Scientist: The surface this nanobody covers combines an exposed strand, a hydrophobic patch and several charged side chains. It belongs to a bacterial PD(D/E)XK endonuclease domain-containing protein.

The target sequence is MHIKTKGYIAEMYVAARLIEDGWRVLNPIGENNRYDLVAEKDGKFVRIQVKYVTPKNGAMDVNCRSSNNWSVLSYSAKEIDVIAAFNPEDKLIYYIPVSEINKCTFKLRIKPTKNRQKLKVHLTDDFVKLKF

The starting nanobody is DVQLVESGGGLVQPGGSLRLSCAYSGSLSIYYAIDWYRQAPGKERELVAGIAYSVRLGADSTNYADSVKGRFTISRDSAKNTVYLQMNSLKPEDTAVYYCNAGHLIIEDQPDYWGQGTQVTVSS

A model of the two together, with the target as the first chain:
Amino acid sequence: MHIKTKGYIAEMYVAARLIEDGWRVLNPIGENNRYDLVAEKDGKFVRIQVKYVTPKNGAMDVNCRSSNNWSVLSYSAKEIDVIAAFNPEDKLIYYIPVSEINKCTFKLRIKPTKNRQKLKVHLTDDFVKLKF
Amino acid sequence: DVQLVESGGGLVQPGGSLRLSCAYSGSLSIYYAIDWYRQAPGKERELVAGIAYSVRLGADSTNYADSVKGRFTISRDSAKNTVYLQMNSLKPEDTAVYYCNAGHLIIEDQPDYWGQGTQVTVSS
Repeated sequence: MHIKTKGYIAEMYVAARLIEDGWRVLNPIGENNRYDLVAEKDGKFVRIQVKYVTPKNGAMDVNCRSSNNWSVLSYSAKEIDVIAAFNPEDKLIYYIPVSEINKCTFKLRIKPTKNRQKLKVHLTDDFVKLKF
Repeated sequence: DVQLVESGGGLVQPGGSLRLSCAYSGSLSIYYAIDWYRQAPGKERELVAGIAYSVRLGADSTNYADSVKGRFTISRDSAKNTVYLQMNSLKPEDTAVYYCNAGHLIIEDQPDYWGQGTQVTVSS
């Protein structure tokens, strides 16, 4: 499956899920936008970049770098608010605020690790609903 | 920069009580869990209790190791950016250095933050 087709699939799933959760969804007109869609509720606008991420070894490896390499070190919170990471295996979507990201690539924990933190509350369900 | 500072440790008799405090930096996001760990001499560090805000519940969610359930209570005062561990009915087995930890709920490769620890000694 081509990368662009995966991107469109992820955008459609994210858009449908946002509508189901009571958000209005807006598509930017034109090309080269840093975000793929905008979610709106009660006058608040959230700029969302969508990523299609197949998990490996119990984690989703997300790369938020732009398509050109001149922005290799970081990305700007001026341009987007949230990364929506779509998992095609279970169709779950994880919404990660850009403020929580300190690198262009990062790993999302979607299953318990071998860490001795078995008492740690797994609140990954809190990331499957957009809240801003 | 995130900083965690523990306080409230000390010497207490068996059956006594202590209240530990973990003051954390105001820049710590709600997507971090605050946990108490302890390490007794010659043992591995173990998770004792944890607190994390649940957006779904609209409130803090808490959990405890079986060895402390019913005796220890974790709580948070968000206005003071402080997590507390109320330790009641203390036993000699609770003697350890207690550490405060902040870890991101979902981003795996983001390192945890640790405090320096506070000594708790339960002895007659």

How should I read the comparisons?

Colleague: The structures are computer models, and every effect on binding is predicted from them, not measured. Each mutant is compared with the parent, the best design so far. Numbering runs sequentially along each chain, without an antibody scheme.

Scientist: What do Y31W and Y32I do in the binder's CDR1?

Colleague: Predicted binding is reduced. Y31 rests against target P97, E100 and F127, while Y32 only grazes E100. The mutant has no reliable pose, so its new contacts are unknown.

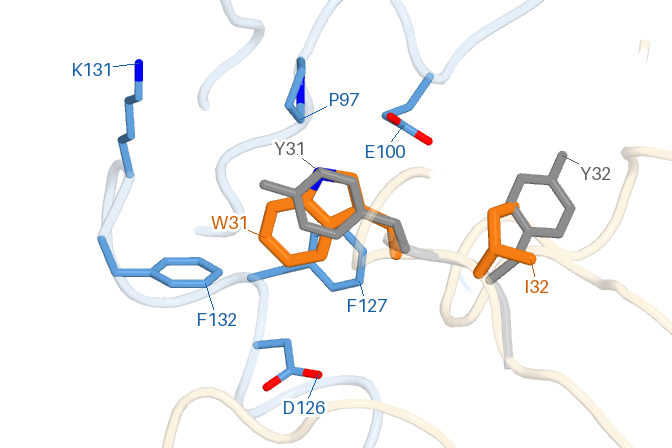
Y31W and Y32I near target P97, E100 and F127, with old side chains gray, new ones orange and target residues blue. Each close-up shows one of several predicted models, with close polar atoms joined by dashes; some don't hold up in repeat predictions, and the text doesn't count them.

Scientist: And S54R in CDR2, with L105R and I106Y in CDR3?

Colleague: Predicted affinity falls sharply. S54 hydrogen-bonds to target D126, and L105 and I106 cover the hydrophobic patch around target F127. The mutant cannot be placed confidently, but a charge at 105 may suit that patch poorly.

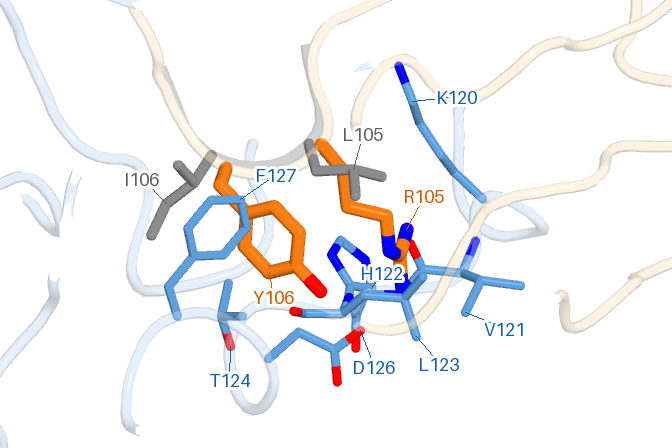
I106Y and L105R overlaid on the parent's pose, near target L123, T124 and F127.

Scientist: What about V55T in CDR2 with I106M?

Colleague: Predicted binding is improved, and this mutant becomes the parent. T55 hydrogen-bonds to the target backbone at D126 and, unlike valine, at K129. Flexible M106 keeps isoleucine's contacts with target I96, L108 and F127 and its backbone bond to R109, though it leaves Y94 and T124. Binder L105 loses its backbone bond to target R109. Neither swap can be credited alone.

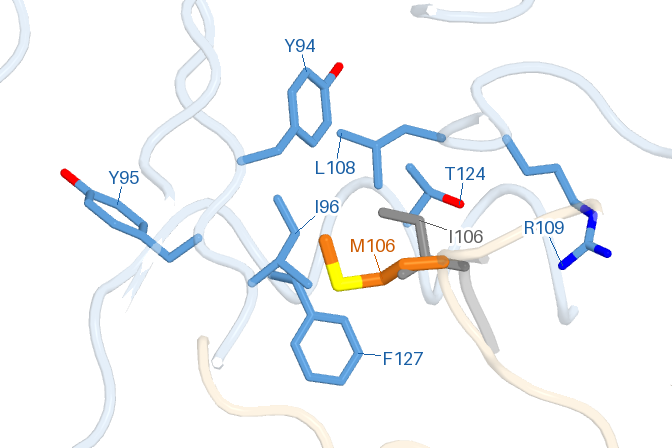
I106M among target I96, L108, R109 and F127.

Scientist: How about Y53Q in CDR2, with L105W and I107D in CDR3?

Colleague: They are predicted to be strongly deleterious. Y53 hydrogen-bonds to target K131, L105 touches target L123 and F127, and I107 lies against target E100, I101 and F106. No dependable pose emerges, though aspartate beside E100 could be repelled.

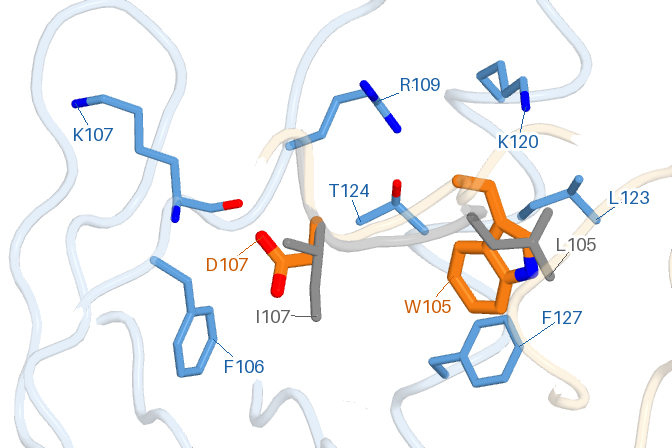
L105W and I107D overlaid on the parent's pose, near target F106, L123 and F127.

Scientist: What happens with T55K and, in CDR3, D112L?

Colleague: Predicted affinity falls steeply, and the binding geometry is uncertain. D112 has no stable target contact to lose. Lysine may be unable to reproduce T55's close hydrogen bonds, and it brings positive charge near target K131.

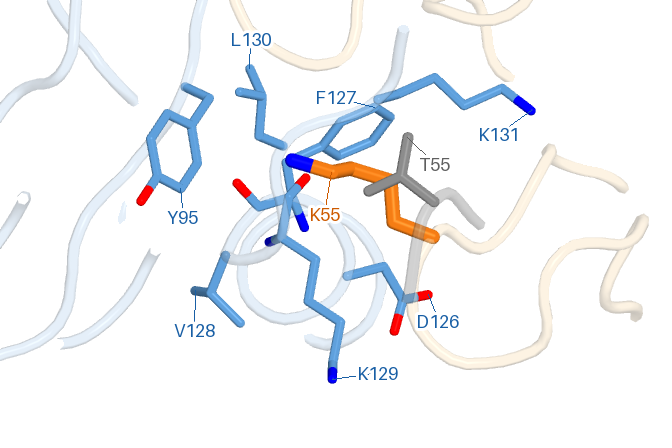
T55K overlaid on the parent's pose, near target D126, K129 and K131.

Scientist: And G50S in CDR2, with G103S and M106F in CDR3?

Colleague: Predicted binding is reduced. The serines only brush the target, where the glycines contribute little, and F106 keeps methionine's partners. The binder even gains interactions, including a salt bridge from D35 to target K120, so the contacts don't explain the decline.

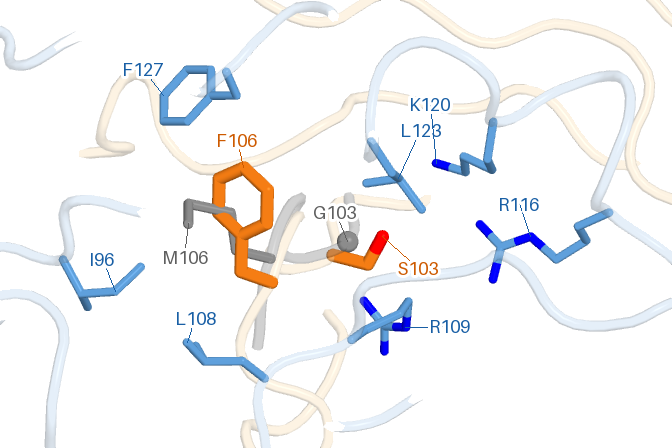
M106F and G103S with target I96, L108, R116, K120 and F127.

Scientist: What about A33E in CDR1, with T55N and D112W?

Colleague: Predicted affinity rises greatly, making this the new parent. Neither A33 nor D112 has a lasting contact. Now E33 forms a salt bridge with target R116 and a hydrogen bond to T113, while W112 lays its broad ring against target T113 and N115. N55 still bonds to the backbone of target D126. Binder D35 and framework Y37 gain packing against target N115, and framework L47 against target K118. The wider interface plausibly explains the gain, though no swap is isolated.

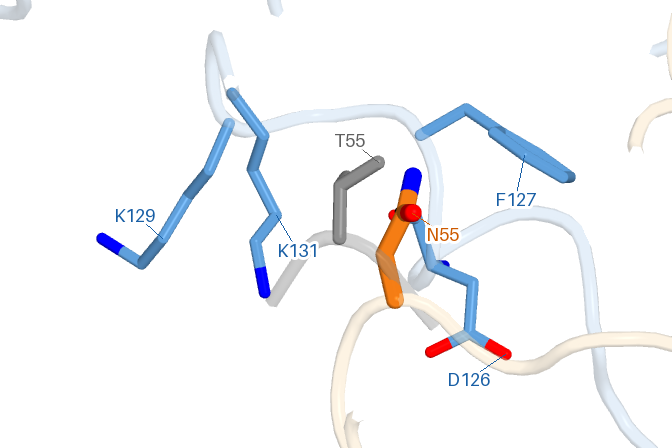
T55N beside target D126, F127, K129 and K131.

Scientist: Suppose E33A and W112D are combined with M106Y?

Colleague: That is predicted to be highly deleterious. The two reversions remove the salt bridge to target R116 and the ring packing on T113 and N115. The pose shifts, with Y106 leaving target I96 and L108 for H122, L123 and D126. Its new hydrogen bonds apparently don't compensate.

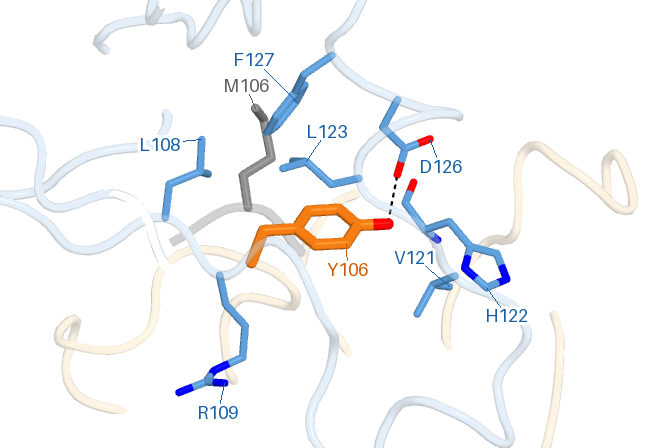
M106Y near target L108, H122, D126 and F127.

Scientist: What do E33D and, in CDR2, R56K do?

Colleague: Predicted binding is greatly reduced, although both charges are preserved. Shorter aspartate might not reach target T113 and R116 as E33 does, while R56 bonds to target D126 through its backbone. Without a trustworthy pose, the cause stays open.

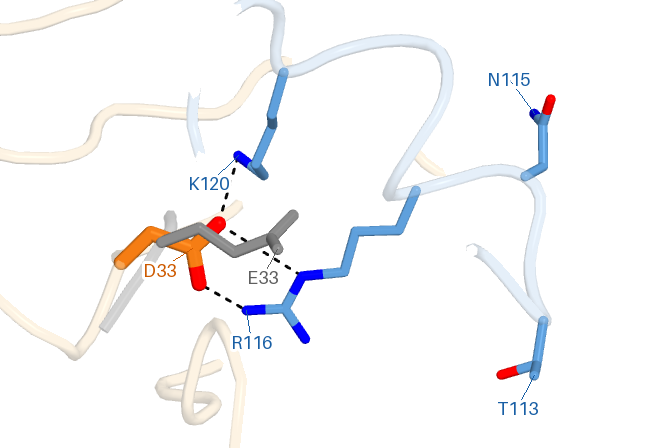
E33D near target T113, N115 and R116.

Scientist: And Y31R, E33A and M106Y together?

Colleague: Predicted affinity falls markedly, and the new contacts are unresolved. Alanine cannot keep the salt bridge to target R116, and the other swaps replace two side chains that sit against target F127, possibly disturbing that patch too.

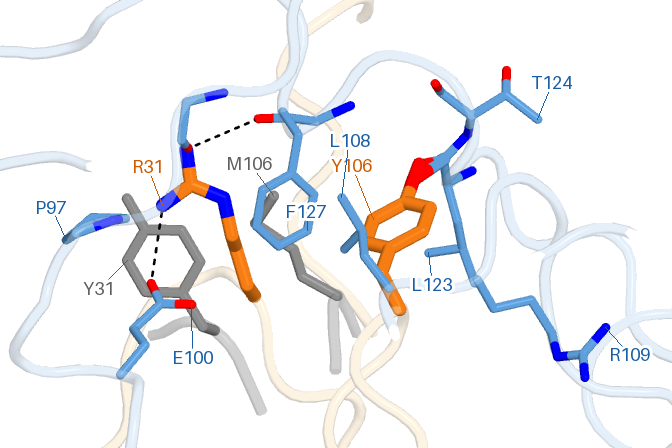
M106Y and Y31R near target P97, E100, L108 and F127.

Scientist: How does Y31L fare with I107L and E108D in CDR3?

Colleague: The set is predicted to be very deleterious. Y31 and I107 both meet target E100, and E108 pairs its backbone with target K107 while lying against K107 and R109. No clear pose results, but shape and reach may matter even when polarity is similar.

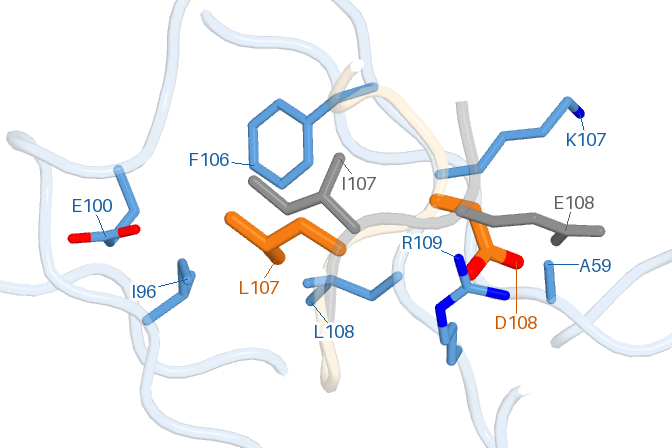
I107L and E108D overlaid on the parent's pose, near target F106, K107 and R109.

Scientist: What about G50D with L105S?

Colleague: Predicted binding is much reduced, with no settled pose. G50 just skims target R116 and L119, so aspartate might crowd that spot. Small, polar serine would probably give up L105's hydrophobic contact with target F127.

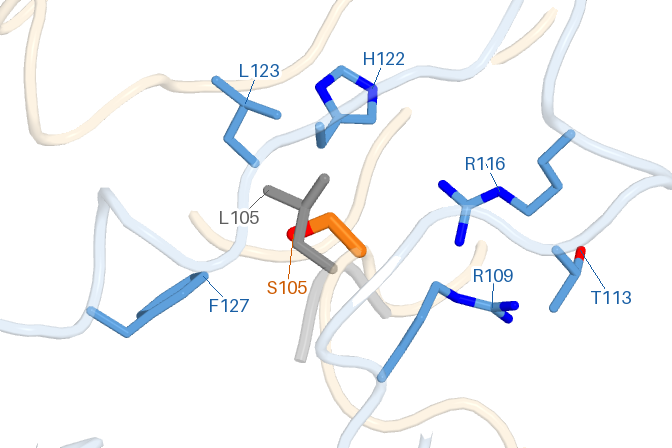
L105S near target R109, L123 and F127.

Scientist: And S29F in CDR1, with M106Y and E108V?

Colleague: Predicted affinity falls substantially. F29 loses serine's hydrogen bond to target E100. Y106 trades target I96 and L108 for Y94 and V128, whereas V108 keeps glutamate's contacts. Binder E33 and D35 also lose their salt bridges to target R116, so the cost may extend beyond the swapped positions.

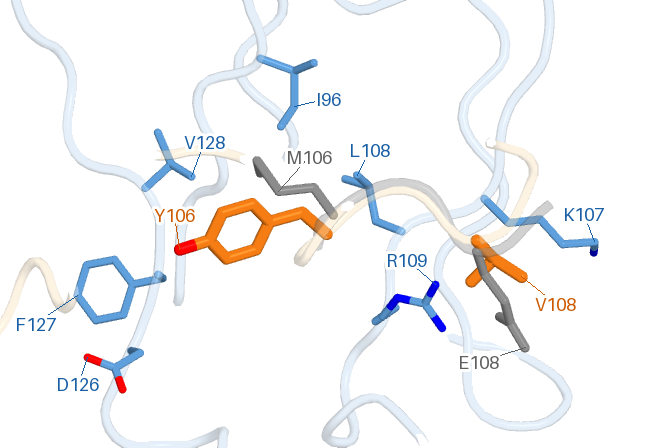
M106Y and E108V near target I96, K107, F127 and V128.

Scientist: What happens with Y31H and, in CDR3, H104Y?

Colleague: The pair is predicted to be strongly deleterious. Target E100 touches binder Y31 and hydrogen-bonds with H104. Changing both rings may spoil that arrangement, but the mutant's placement is too uncertain to tell.

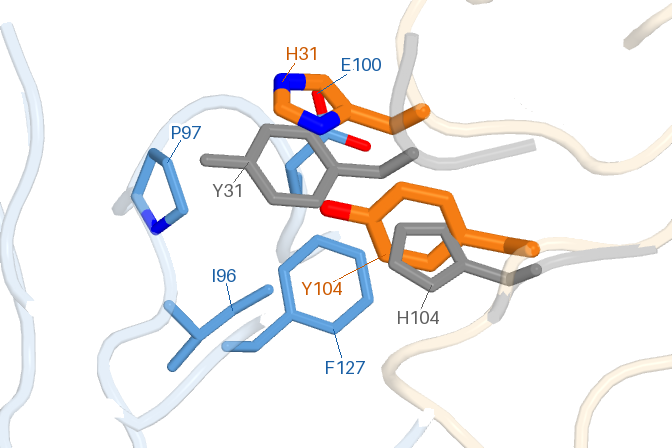
Y31H and H104Y overlaid on the parent's pose, near target P97, E100 and F127.

Scientist: How about R56S, H104Q and I107Y?

Colleague: Predicted binding is severely reduced. R56 and H104 bond to target D126 and E100 respectively, and I107 nestles among target I96, I101 and F106. Tyrosine may fit poorly there, although no convincing pose confirms it.

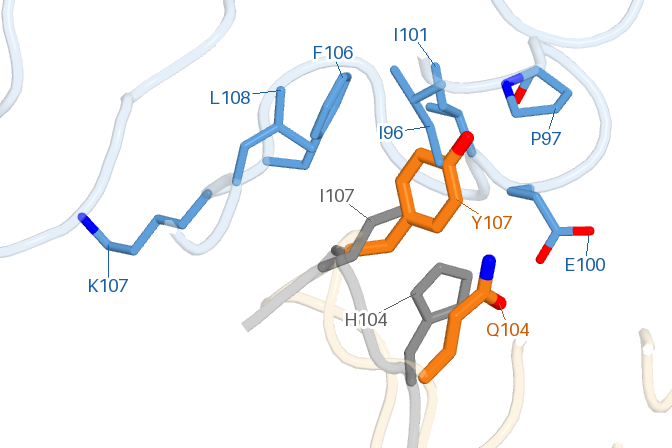
I107Y and H104Q overlaid on the parent's pose, near target I96, E100, I101 and F106.

Scientist: Which design comes out best overall?

Colleague: The one carrying A33E, V55N, I106M and D112W relative to the start. Its predicted binding is greatly improved, with moderate confidence in the modelled interface.

Its sequence is DVQLVESGGGLVQPGGSLRLSCAYSGSLSIYYEIDWYRQAPGKERELVAGIAYSNRLGADSTNYADSVKGRFTISRDSAKNTVYLQMNSLKPEDTAVYYCNAGHLMIEDQPWYWGQGTQVTVSS

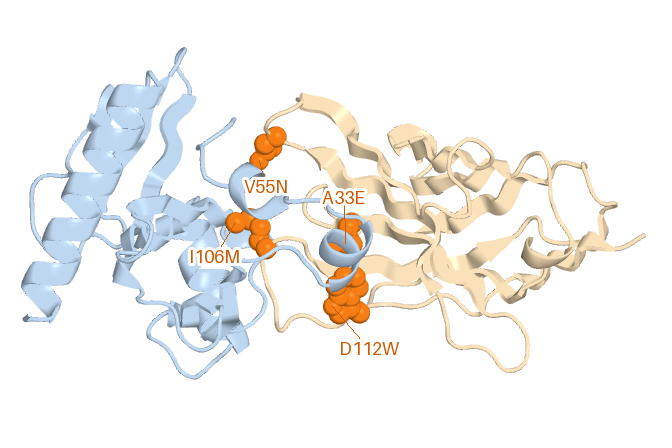
The final complex, with the target pale blue, the binder pale orange and side chains that differ from the start as orange spheres.

Scientist: So what does this target want from a binder?

Colleague: The predictions favor a CDR3 whose backbone at 106 and 108 pairs with target R109 and K107, while nonaromatic, hydrophobic L105, M106 and I107 cover target I96, F106, L108 and F127. Around that core, they favor binder S29, Y31 and H104 at target E100, and small polar residues at 54 and 55 beside target D126. Glutamate at binder 33 and tryptophan at 112 extend the interface to target T113, N115 and R116.

They disfavor mutants with aromatics at binder 106, charges at 105 or 107, or replacements for Y31 or E33, even glutamate to aspartate. Those swaps all come with others, so each single-position lesson remains an inference.